Nanobody mutations against the UPF0122 protein CA_C1753

The target is the UPF0122 protein CA_C1753 from Clostridiaceae: MEERIYLSMLLSTYGSLLTEKQVNVMRLYYDDDLSMPEIAELNNTTRQAIHDLIKRCHKMLLNYENKLKLVEKYKRNEDIKKDIKDKLYILKDKIQDKDNVQLIDEIEKDINSFSI

The starting nanobody, numbered sequentially rather than by an antibody scheme: EVQLQASGGGLVQAGGSLRLSCAASRSLLDLYEMGWYRQAPGKQRELVASITTFGLTDYPDSVKGRFAISRDNAENTVYLQMNSLKPEDTAVYYCNTEDPDGGQFWGQGTQVTVSS

Modelled complex:
């Protein structure tokens, strides 16, 4: 689902700003599909406490993204990188000169190393 | 700035069902929480259902098991399915959203009347 992919991106991007417990509970619930009562038992707490923790984590992650926009910027940059690579593929198919093919390969390597 | 459009209210006999809709002017993925509140004459406004961006729901005991909130991200719309309606569910129903910064936005109310 799109919202599960979005949450995964938020956790990957901002998870270091959460506590280890917060990240673990979020992964147990969303990745491992444990129920809130099961997670509560594992953490020696109540279902309501787990519910409140997950809800707080949702708000924190969305607040970080609202202010920093790192996921949005990453997605836009990935679209641009794909477009550039598609154009390089077309150009490489038309070129026979070995030095220019190597230059195209170097450009593609640089694009693949670019982040954000 | 979020504009909310609520619809689907009406008159229904006890034991019946209604589905309310709340269309948002902005992507539901950018909003922290969507909710339905109700207010009967002479009473304070009370929460009846909420759903977070990532699907975490909450209900007071008075409607739990009878009401179900759901969301459609493609249509930017949140629904409240109300089943087994009772005369005490009679109220004006409002949809609301909270953004990650704590800003709150309200739709216009829709009247729900449950006759005995």
């Amino acid at each position: 689902m799109e919202e599960r992919i979005y949450l995964s991106m938020l956790l990957s991007t901002y998870g270091s700003l959460l506590t280890e417990k917060q990240v673990n509970v979020m992964r147990l619930y969303y990745d491992d599909d444990l129920s809130m009562p099961e997670i509560a038992e594992l953490n020696n707490t109540t279902r309501q406490a787990i519910h409140d923790l997950i809800k707080r984590c949702h708000k924190m992650l969305l607040n970080y993204e609202n202010k920093l926009k790192l996921v949005e910027k990453y997605k836009r940059n990935e679209d641009i990188k794909k477009d550039i690579k598609d154009k390089l593929y077309i150009l490489k198919d038309k070129i026979q000169d070995k030095d220019n093919v190597q230059l195209i390969d170097e450009i593609e390597k640089d694009i693949n190393s670019f982040s954000i | 700035e979020v504009q909310l459009q609520a619809s689907g209210g009406g008159l229904v006999q006890a034991g019946g069902s209604l589905r309310l809709s709340c269309a948002a002017s902005r992507s539901l993925l950018d909003l922290y929480e969507m909710g339905w509140y109700r207010q009967a004459p002479g009473k304070q406004r009370e929460l009846v259902a909420s759903i977070t961006t990532f699907g975490l729901t909450d209900y007071p005991d008075s409607v739990k098991g009878r009401f179900a909130i759901s969301r459609d991200n493609a249509e930017n719309t949140v629904y409240l399915q109300m089943n087994s309606l009772k005369p005490e569910d009679t109220a004006v129903y409002y949809c609301n959203t909270e953004d990650p910064d704590g800003g709150q936005f309200w739709g216009q109310g829709t009247q729900v009347t449950v006759s005995s």

Every structure and change in binding described here comes from a computational model judging predicted interfaces, not from measurement.

Q: In the nanobody, CDR1's Leu31 grazes the target's Leu62, and CDR2's Thr53 rests against the same residue. What happens on mutating leucine 31 to phenylalanine and threonine 53 to arginine?

A: The candidate scores above the starting design and becomes the reference, the design to be mutated next and compared against. Phe31 finds no lasting contact, while Arg53 forms a salt bridge with the target's Glu3 and lies against Tyr6 and Leu62. Arginine's long stem and charged tip plausibly suit this mixed surface, though the paired change cannot apportion credit.

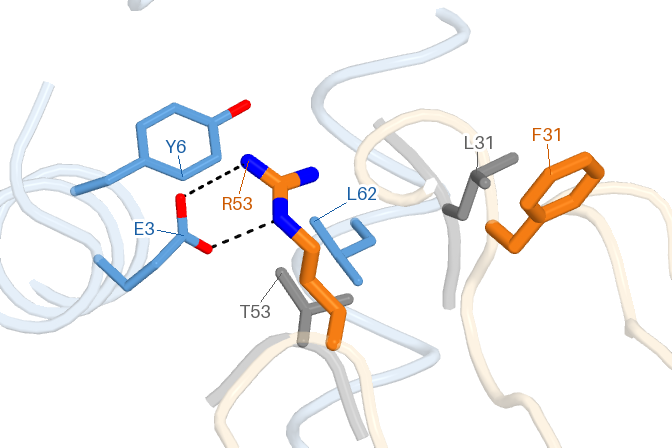
Threonine 53 to arginine and leucine 31 to phenylalanine near the target's Glu3, Tyr6 and Leu62, with old side chains gray, new ones orange and target residues blue. Here and below, any dashes link polar atoms that lie close in one sampled model; only those that persist from model to model count as bonds in the text.

Q: Tyr32 in CDR1 touches the target's Lys59, Leu62 and Asn63, and hydrogen-bonds to Asn63. What does tyrosine 32 to valine do?

A: Predicted affinity rises, and this becomes the reference. Val32 keeps Lys59 and Leu62 but lets go of Asn63, which now hydrogen-bonds to the backbone of the nanobody's Pro100. A smaller side chain may give CDR3 room to settle.

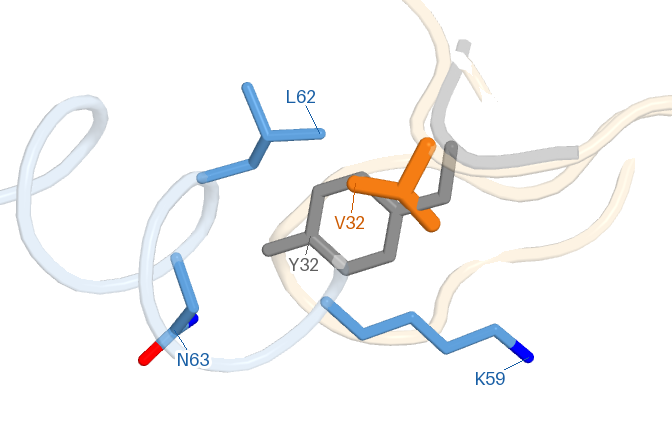
Tyrosine 32 to valine beside the target's Lys59, Leu62 and Asn63.

Q: Arg53 engages the target's Glu3, Tyr6 and Leu62, while Pro100 in CDR3 meets Asn63 and Asn66. What follows from arginine 53 to proline with proline 100 to threonine?

A: The modelled interface deteriorates. Pro53 retains only Leu62. Thr100 touches Asn63 and hydrogen-bonds to Asn66, but the backbone bond to Asn63 is gone. The lost salt bridge is a likely cost, although either mutation could contribute.

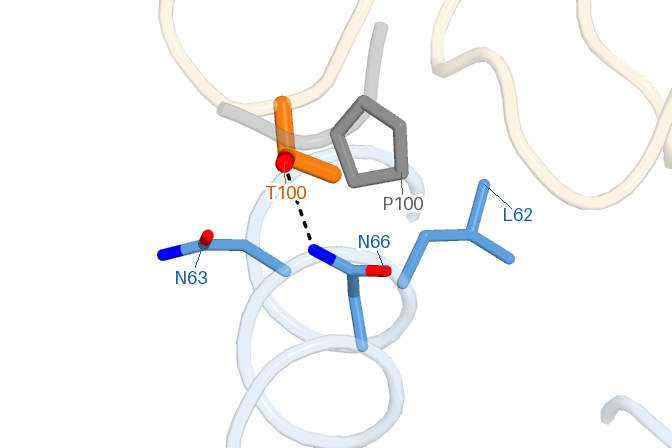
Proline 100 to threonine near the target's Leu62, Asn63 and Asn66.

Q: Asp101 in CDR3 hydrogen-bonds to the target's Asn66 and pairs with Lys67. How does aspartate 101 to isoleucine fare?

A: It scores level with the reference, which stays. Ile101 only brushes Asn63 and Asn66. The polar contacts it gives up seem to be worth little, perhaps because water competes for them at the edge of the interface.

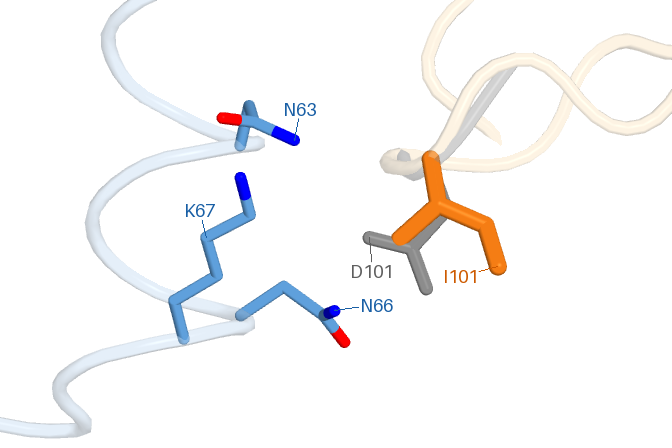
Aspartate 101 to isoleucine near the target's Asn63, Asn66 and Lys67.

Q: Val32 sits against the target's Lys59 and Leu62. What comes of valine 32 to leucine?

A: Predicted affinity hardly moves, so valine stays. Leu32 keeps Lys59 and trades Leu62 for Lys55 and His58, while the nanobody's Glu33 loses its salt bridge to Lys59. Gains and losses apparently cancel, and either aliphatic side chain serves.

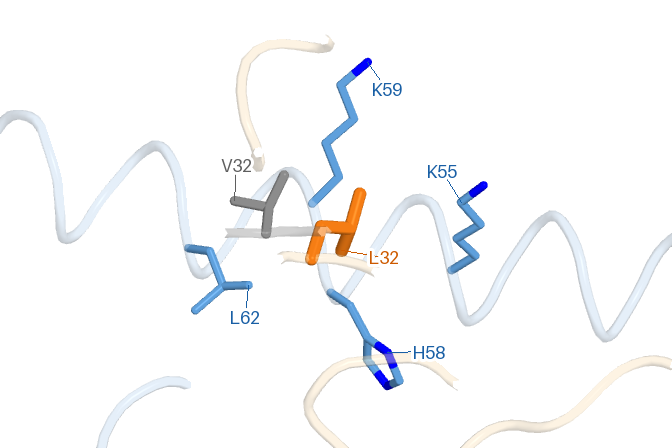
Valine 32 to leucine among the target's Lys55, His58, Lys59 and Leu62.

Q: Phe54 in CDR2 nestles among the target's Tyr6, Leu7, Leu10, His58 and Leu62, and Pro100 meets Asn63 and Asn66. What about phenylalanine 54 to arginine with proline 100 to leucine?

A: The candidate scores far below the reference. The model cannot place the nanobody reliably, so there are no new contacts to read. A charge pushed into a largely hydrophobic pocket is the natural suspect, but the mutation at 100 may share the blame.

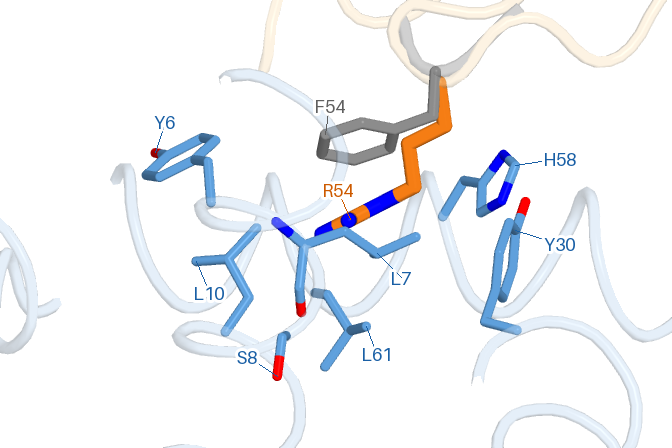
Phenylalanine 54 to arginine, laid onto the earlier design's pose, near the target's Tyr6, Leu7, Leu10 and His58.

Q: Leu29 in CDR1 just reaches the target's Glu3, and Leu56 in CDR2 lies against Met36, His51, Ile54, Lys55 and His58. What results from leucine 29 to phenylalanine plus leucine 56 to glutamate?

A: The modelled interaction gets much weaker. Phe29 stays as marginal as the leucine. Glu56 keeps Met36 but shifts toward the target's Tyr29 and Tyr30, hydrogen-bonding to the latter. A carboxylate probably cannot replace leucine on this nonpolar patch, though its effect is not isolated here.

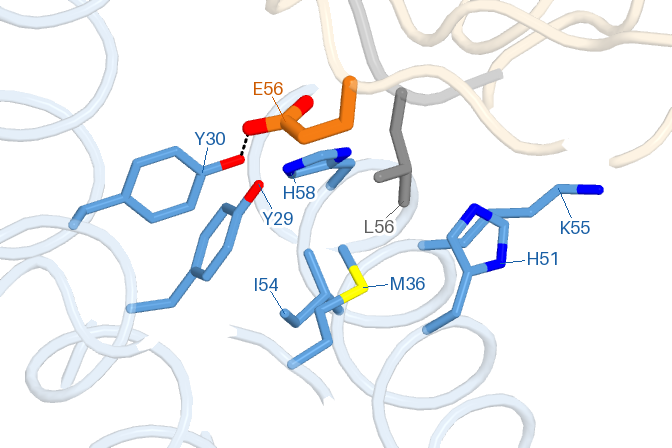
Leucine 56 to glutamate near the target's Tyr29, Tyr30, Met36 and Ile54.

Q: With Arg53 on the target's Glu3, Tyr6 and Leu62, and Pro100 on Asn63 and Asn66, what do arginine 53 to isoleucine and proline 100 to methionine do together?

A: The pair is inferior by the score. Ile53 touches only Leu62, and Met100 lies against Leu62 and Asn66 without the backbone bond to Asn63. Hydrophobic contact does not seem to repay the lost polar interactions, though the two effects remain entangled.

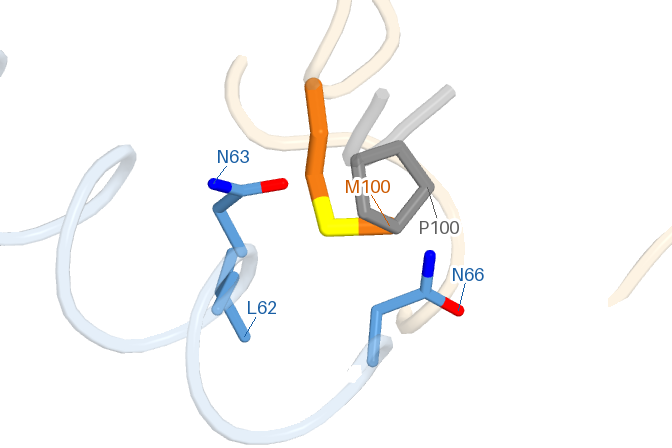
Proline 100 to methionine beside the target's Leu62, Asn63 and Asn66.

Q: Leu29 makes glancing contact with the target's Glu3. What is the effect of leucine 29 to isoleucine?

A: The modelled interaction is about as strong as before, and the mutation is not kept. Ile29 has no persistent partner on the target, and there was presumably little to lose.

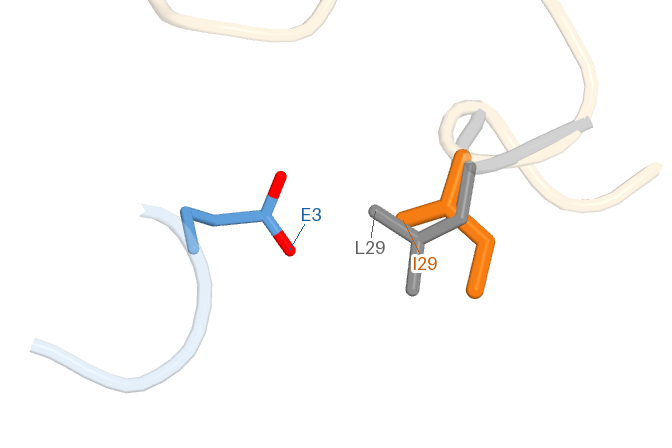
Leucine 29 to isoleucine near the target's Glu3.

Q: Arg53 pairs with the target's Glu3 and leans on Tyr6 and Leu62. What if the sole mutation is arginine 53 to threonine, restoring the starting residue?

A: Predicted affinity falls. Thr53 reaches only Leu62, and although the nanobody's framework residues Arg71 and Asn73 take up Glu3, they do not make up the difference. This isolates the arginine's value and suggests that it drove the first candidate's gain.

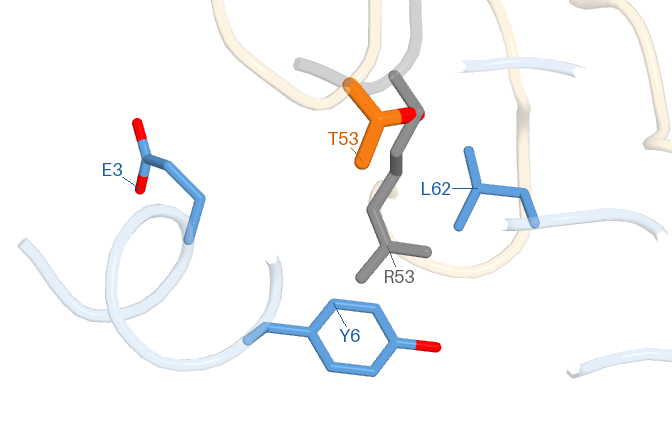
Arginine 53 to threonine beside the target's Glu3, Tyr6 and Leu62.

Q: Asp101 has the target's Asn66 and Lys67 as partners. Where does aspartate 101 to serine leave the design?

A: The score is essentially unchanged, as is the reference. Ser101 keeps the hydrogen bond to Asn66 and drops the salt bridge. Taken with the isoleucine result, this suggests that neither charge nor polarity is needed here.

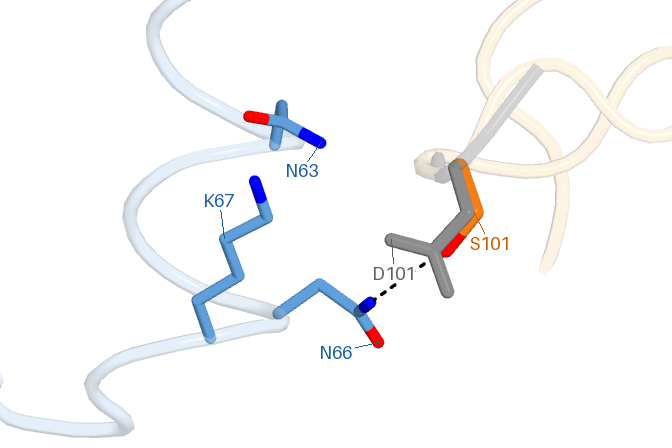
Aspartate 101 to serine near the target's Asn63, Asn66 and Lys67.

Q: Thr57 in CDR2 hydrogen-bonds through its backbone to the target's His51. What does threonine 57 to serine change?

A: The modelled interface holds steady, and threonine is retained. Ser57 makes the same bond, as one might expect when the contact belongs to the main chain.

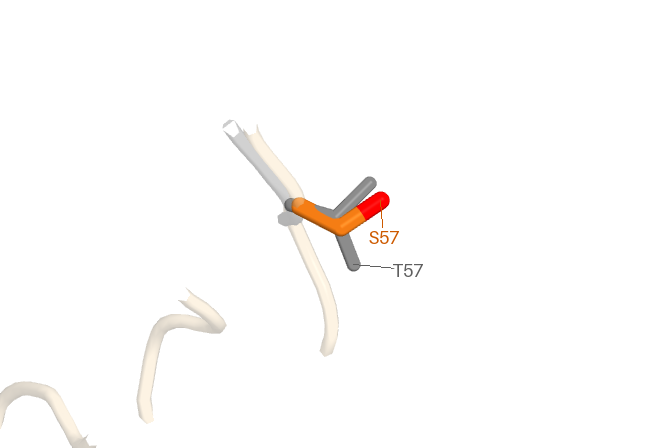
Threonine 57 to serine, with no target residue close enough to be drawn.

Q: Leu56 covers the target's Met36, His51, Ile54, Lys55 and His58. How does leucine 56 to alanine compare?

A: It scores below the reference. Ala56 loses all those partners and touches only the target's Tyr29, and the nanobody's Glu33 no longer pairs with Lys59. Being nonpolar is apparently not enough without the bulk to fill the site.

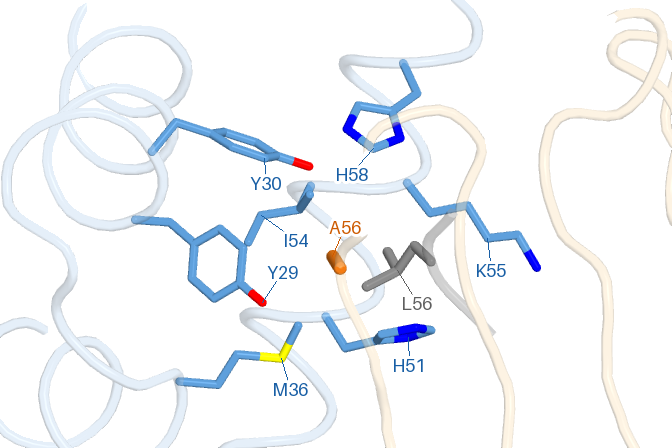
Leucine 56 to alanine near the target's Tyr29, Met36, His51 and Ile54.

Q: Arg53 spans the target's Glu3, Tyr6 and Leu62. What happens with arginine 53 to glycine?

A: Predicted affinity falls steeply. Gly53 scarcely reaches Glu3 or Leu62. Proline, isoleucine and threonine at least kept contact with Leu62, so losing that too, perhaps along with a floppier loop, may explain the larger drop.

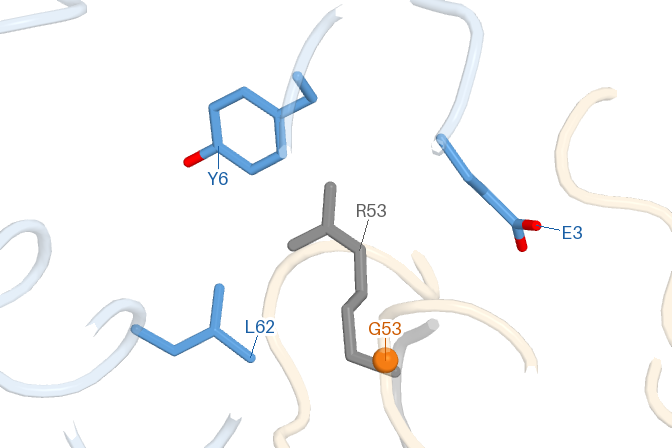
Arginine 53 to glycine near the target's Glu3, Tyr6 and Leu62.

Q: Asp58 in CDR2 forms a salt bridge with the target's Lys55 but sits near the similarly charged Asp52. What comes of aspartate 58 to serine?

A: The candidate is on a par with the reference and is not carried forward. Ser58 only skims His51 and Lys55. An attraction and a repulsion vanish together and may roughly offset each other.

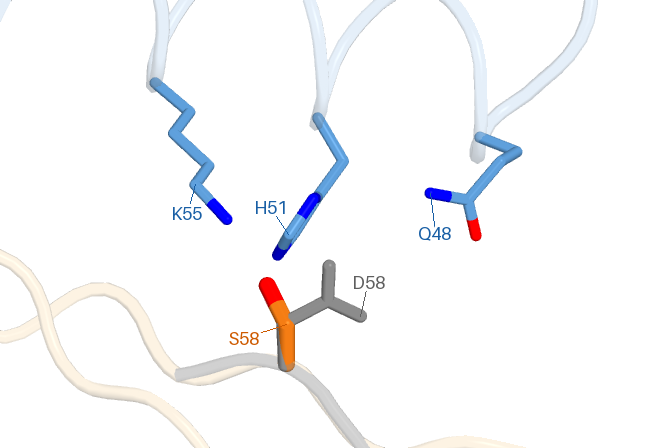
Aspartate 58 to serine near the target's Gln48, His51 and Lys55.

Q: Phe54 is surrounded by the target's Tyr6, Leu7, Leu10, His58 and Leu62. What does phenylalanine 54 to tyrosine do?

A: The modelled interface deteriorates sharply. Tyr54 keeps Leu7, His58 and Leu62 and meets Glu3, but loses Tyr6 and Leu10. The added hydroxyl finds no hydrogen bond on the target and probably displaces the ring from a snug, oily pocket.

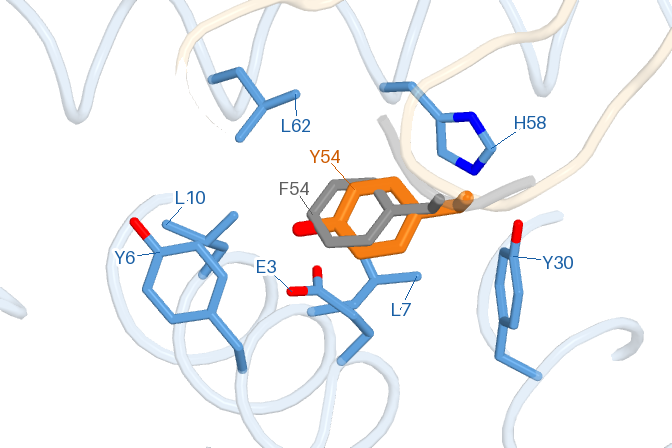
Phenylalanine 54 to tyrosine among the target's Glu3, Tyr6, Leu7, Leu10, His58 and Leu62.

Q: Thr52 in CDR2 touches the target's Lys55 and hydrogen-bonds to His58. How does threonine 52 to glutamate fare?

A: It is superior by the score and becomes the reference. Glu52 preserves both interactions and also lies against His58, while the nanobody's Asp58 gains a hydrogen bond to His51. The longer, acidic side chain probably suits this basic stretch of helix, although it forms no salt bridge in the model.

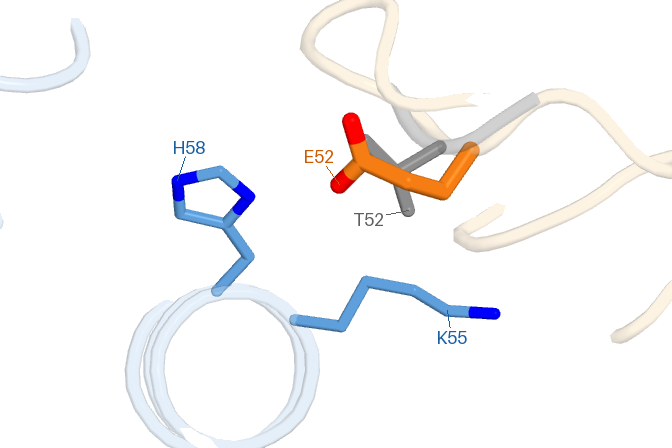
Threonine 52 to glutamate beside the target's Lys55 and His58.

Q: Glu33 in CDR1 forms salt bridges with the target's Lys55 and Lys59, and Leu56 contacts Met36, His51, Ile54, Lys55 and His58. What follows from glutamate 33 to isoleucine with leucine 56 to methionine?

A: The modelled interaction weakens greatly. Ile33 merely grazes Lys55, Met56 gives up Lys55 and His58, and the nanobody's Phe54 slips away from Leu10. Losing the acid that pairs with the lysines is a likely cause, but methionine's share cannot be separated out.

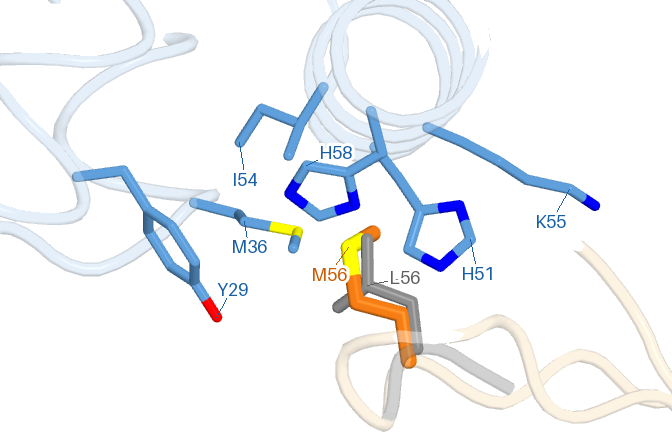
Leucine 56 to methionine near the target's Met36, His51, Ile54, Lys55 and His58.

Q: Asp58 now touches and hydrogen-bonds to the target's His51, while still pairing with Lys55 and lying near Asp52. What results from aspartate 58 to asparagine?

A: Predicted affinity falls, so aspartate stays. Asn58 makes only faint contact with Gln48, His51, Asp52 and Lys55. Serine was tolerated here, but that was before Glu52 arrived and the His51 bond formed, so the aspartate may now have more to lose.

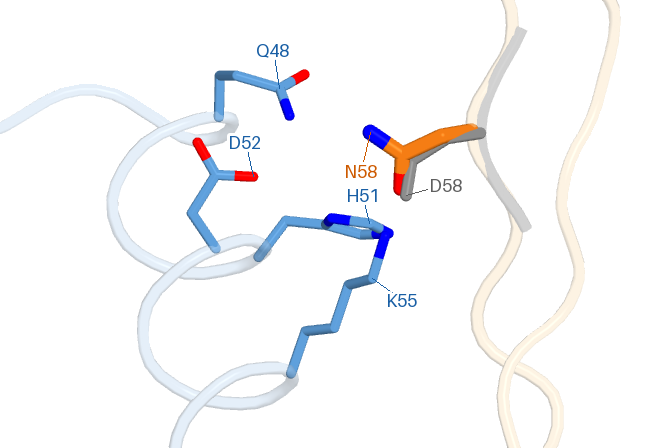
Aspartate 58 to asparagine near the target's Gln48, His51, Asp52 and Lys55.

The best design overall carries leucine 31 to phenylalanine, tyrosine 32 to valine, threonine 52 to glutamate and threonine 53 to arginine. It scores far above the start, and its interface is predicted with confidence.

Its sequence is: EVQLQASGGGLVQAGGSLRLSCAASRSLLDFVEMGWYRQAPGKQRELVASIERFGLTDYPDSVKGRFAISRDNAENTVYLQMNSLKPEDTAVYYCNTEDPDGGQFWGQGTQVTVSS

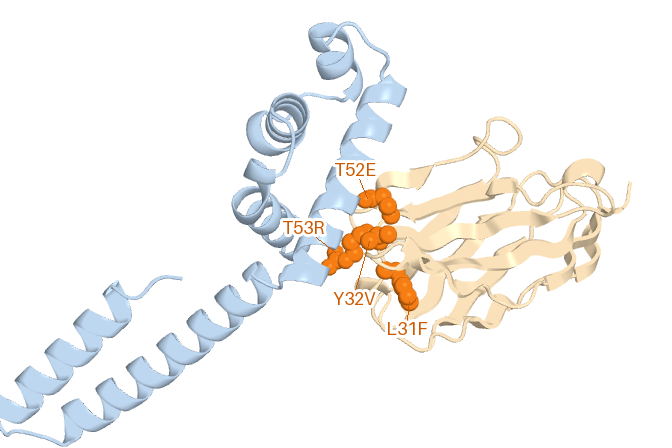
The whole final complex, with the target pale blue, the nanobody pale orange and the side chains that differ from the start as orange spheres.

The predictions favor a binder that grips this helical surface mainly through CDR2. They call for phenylalanine at 54, in the pocket lined by the target's Tyr6, Leu7, Leu10, His58 and Leu62, and leucine at 56, against Met36 and Ile54. Arginine at 53 reaches the target's Glu3 while covering Tyr6 and Leu62.

Along the target's His51, Lys55, His58 and Lys59, the predictions favor acids: glutamate at nanobody position 52, aspartate at 58 alongside it, and probably glutamate at 33. Position 32 does well with a modest aliphatic side chain. Proline at 100 is a cautious choice, since it was only ever replaced together with another residue. Positions 29, 57 and 101 tolerate the single mutations tried, and Phe31 has no demonstrated role.

The model disfavors shortening the side chain at 53 or 56, adding even a hydroxyl at 54, and swapping the acid at 58 for an amide. On the less certain evidence of paired mutations, it also argues against a charge at 54 or 56 and against removing the one at 33.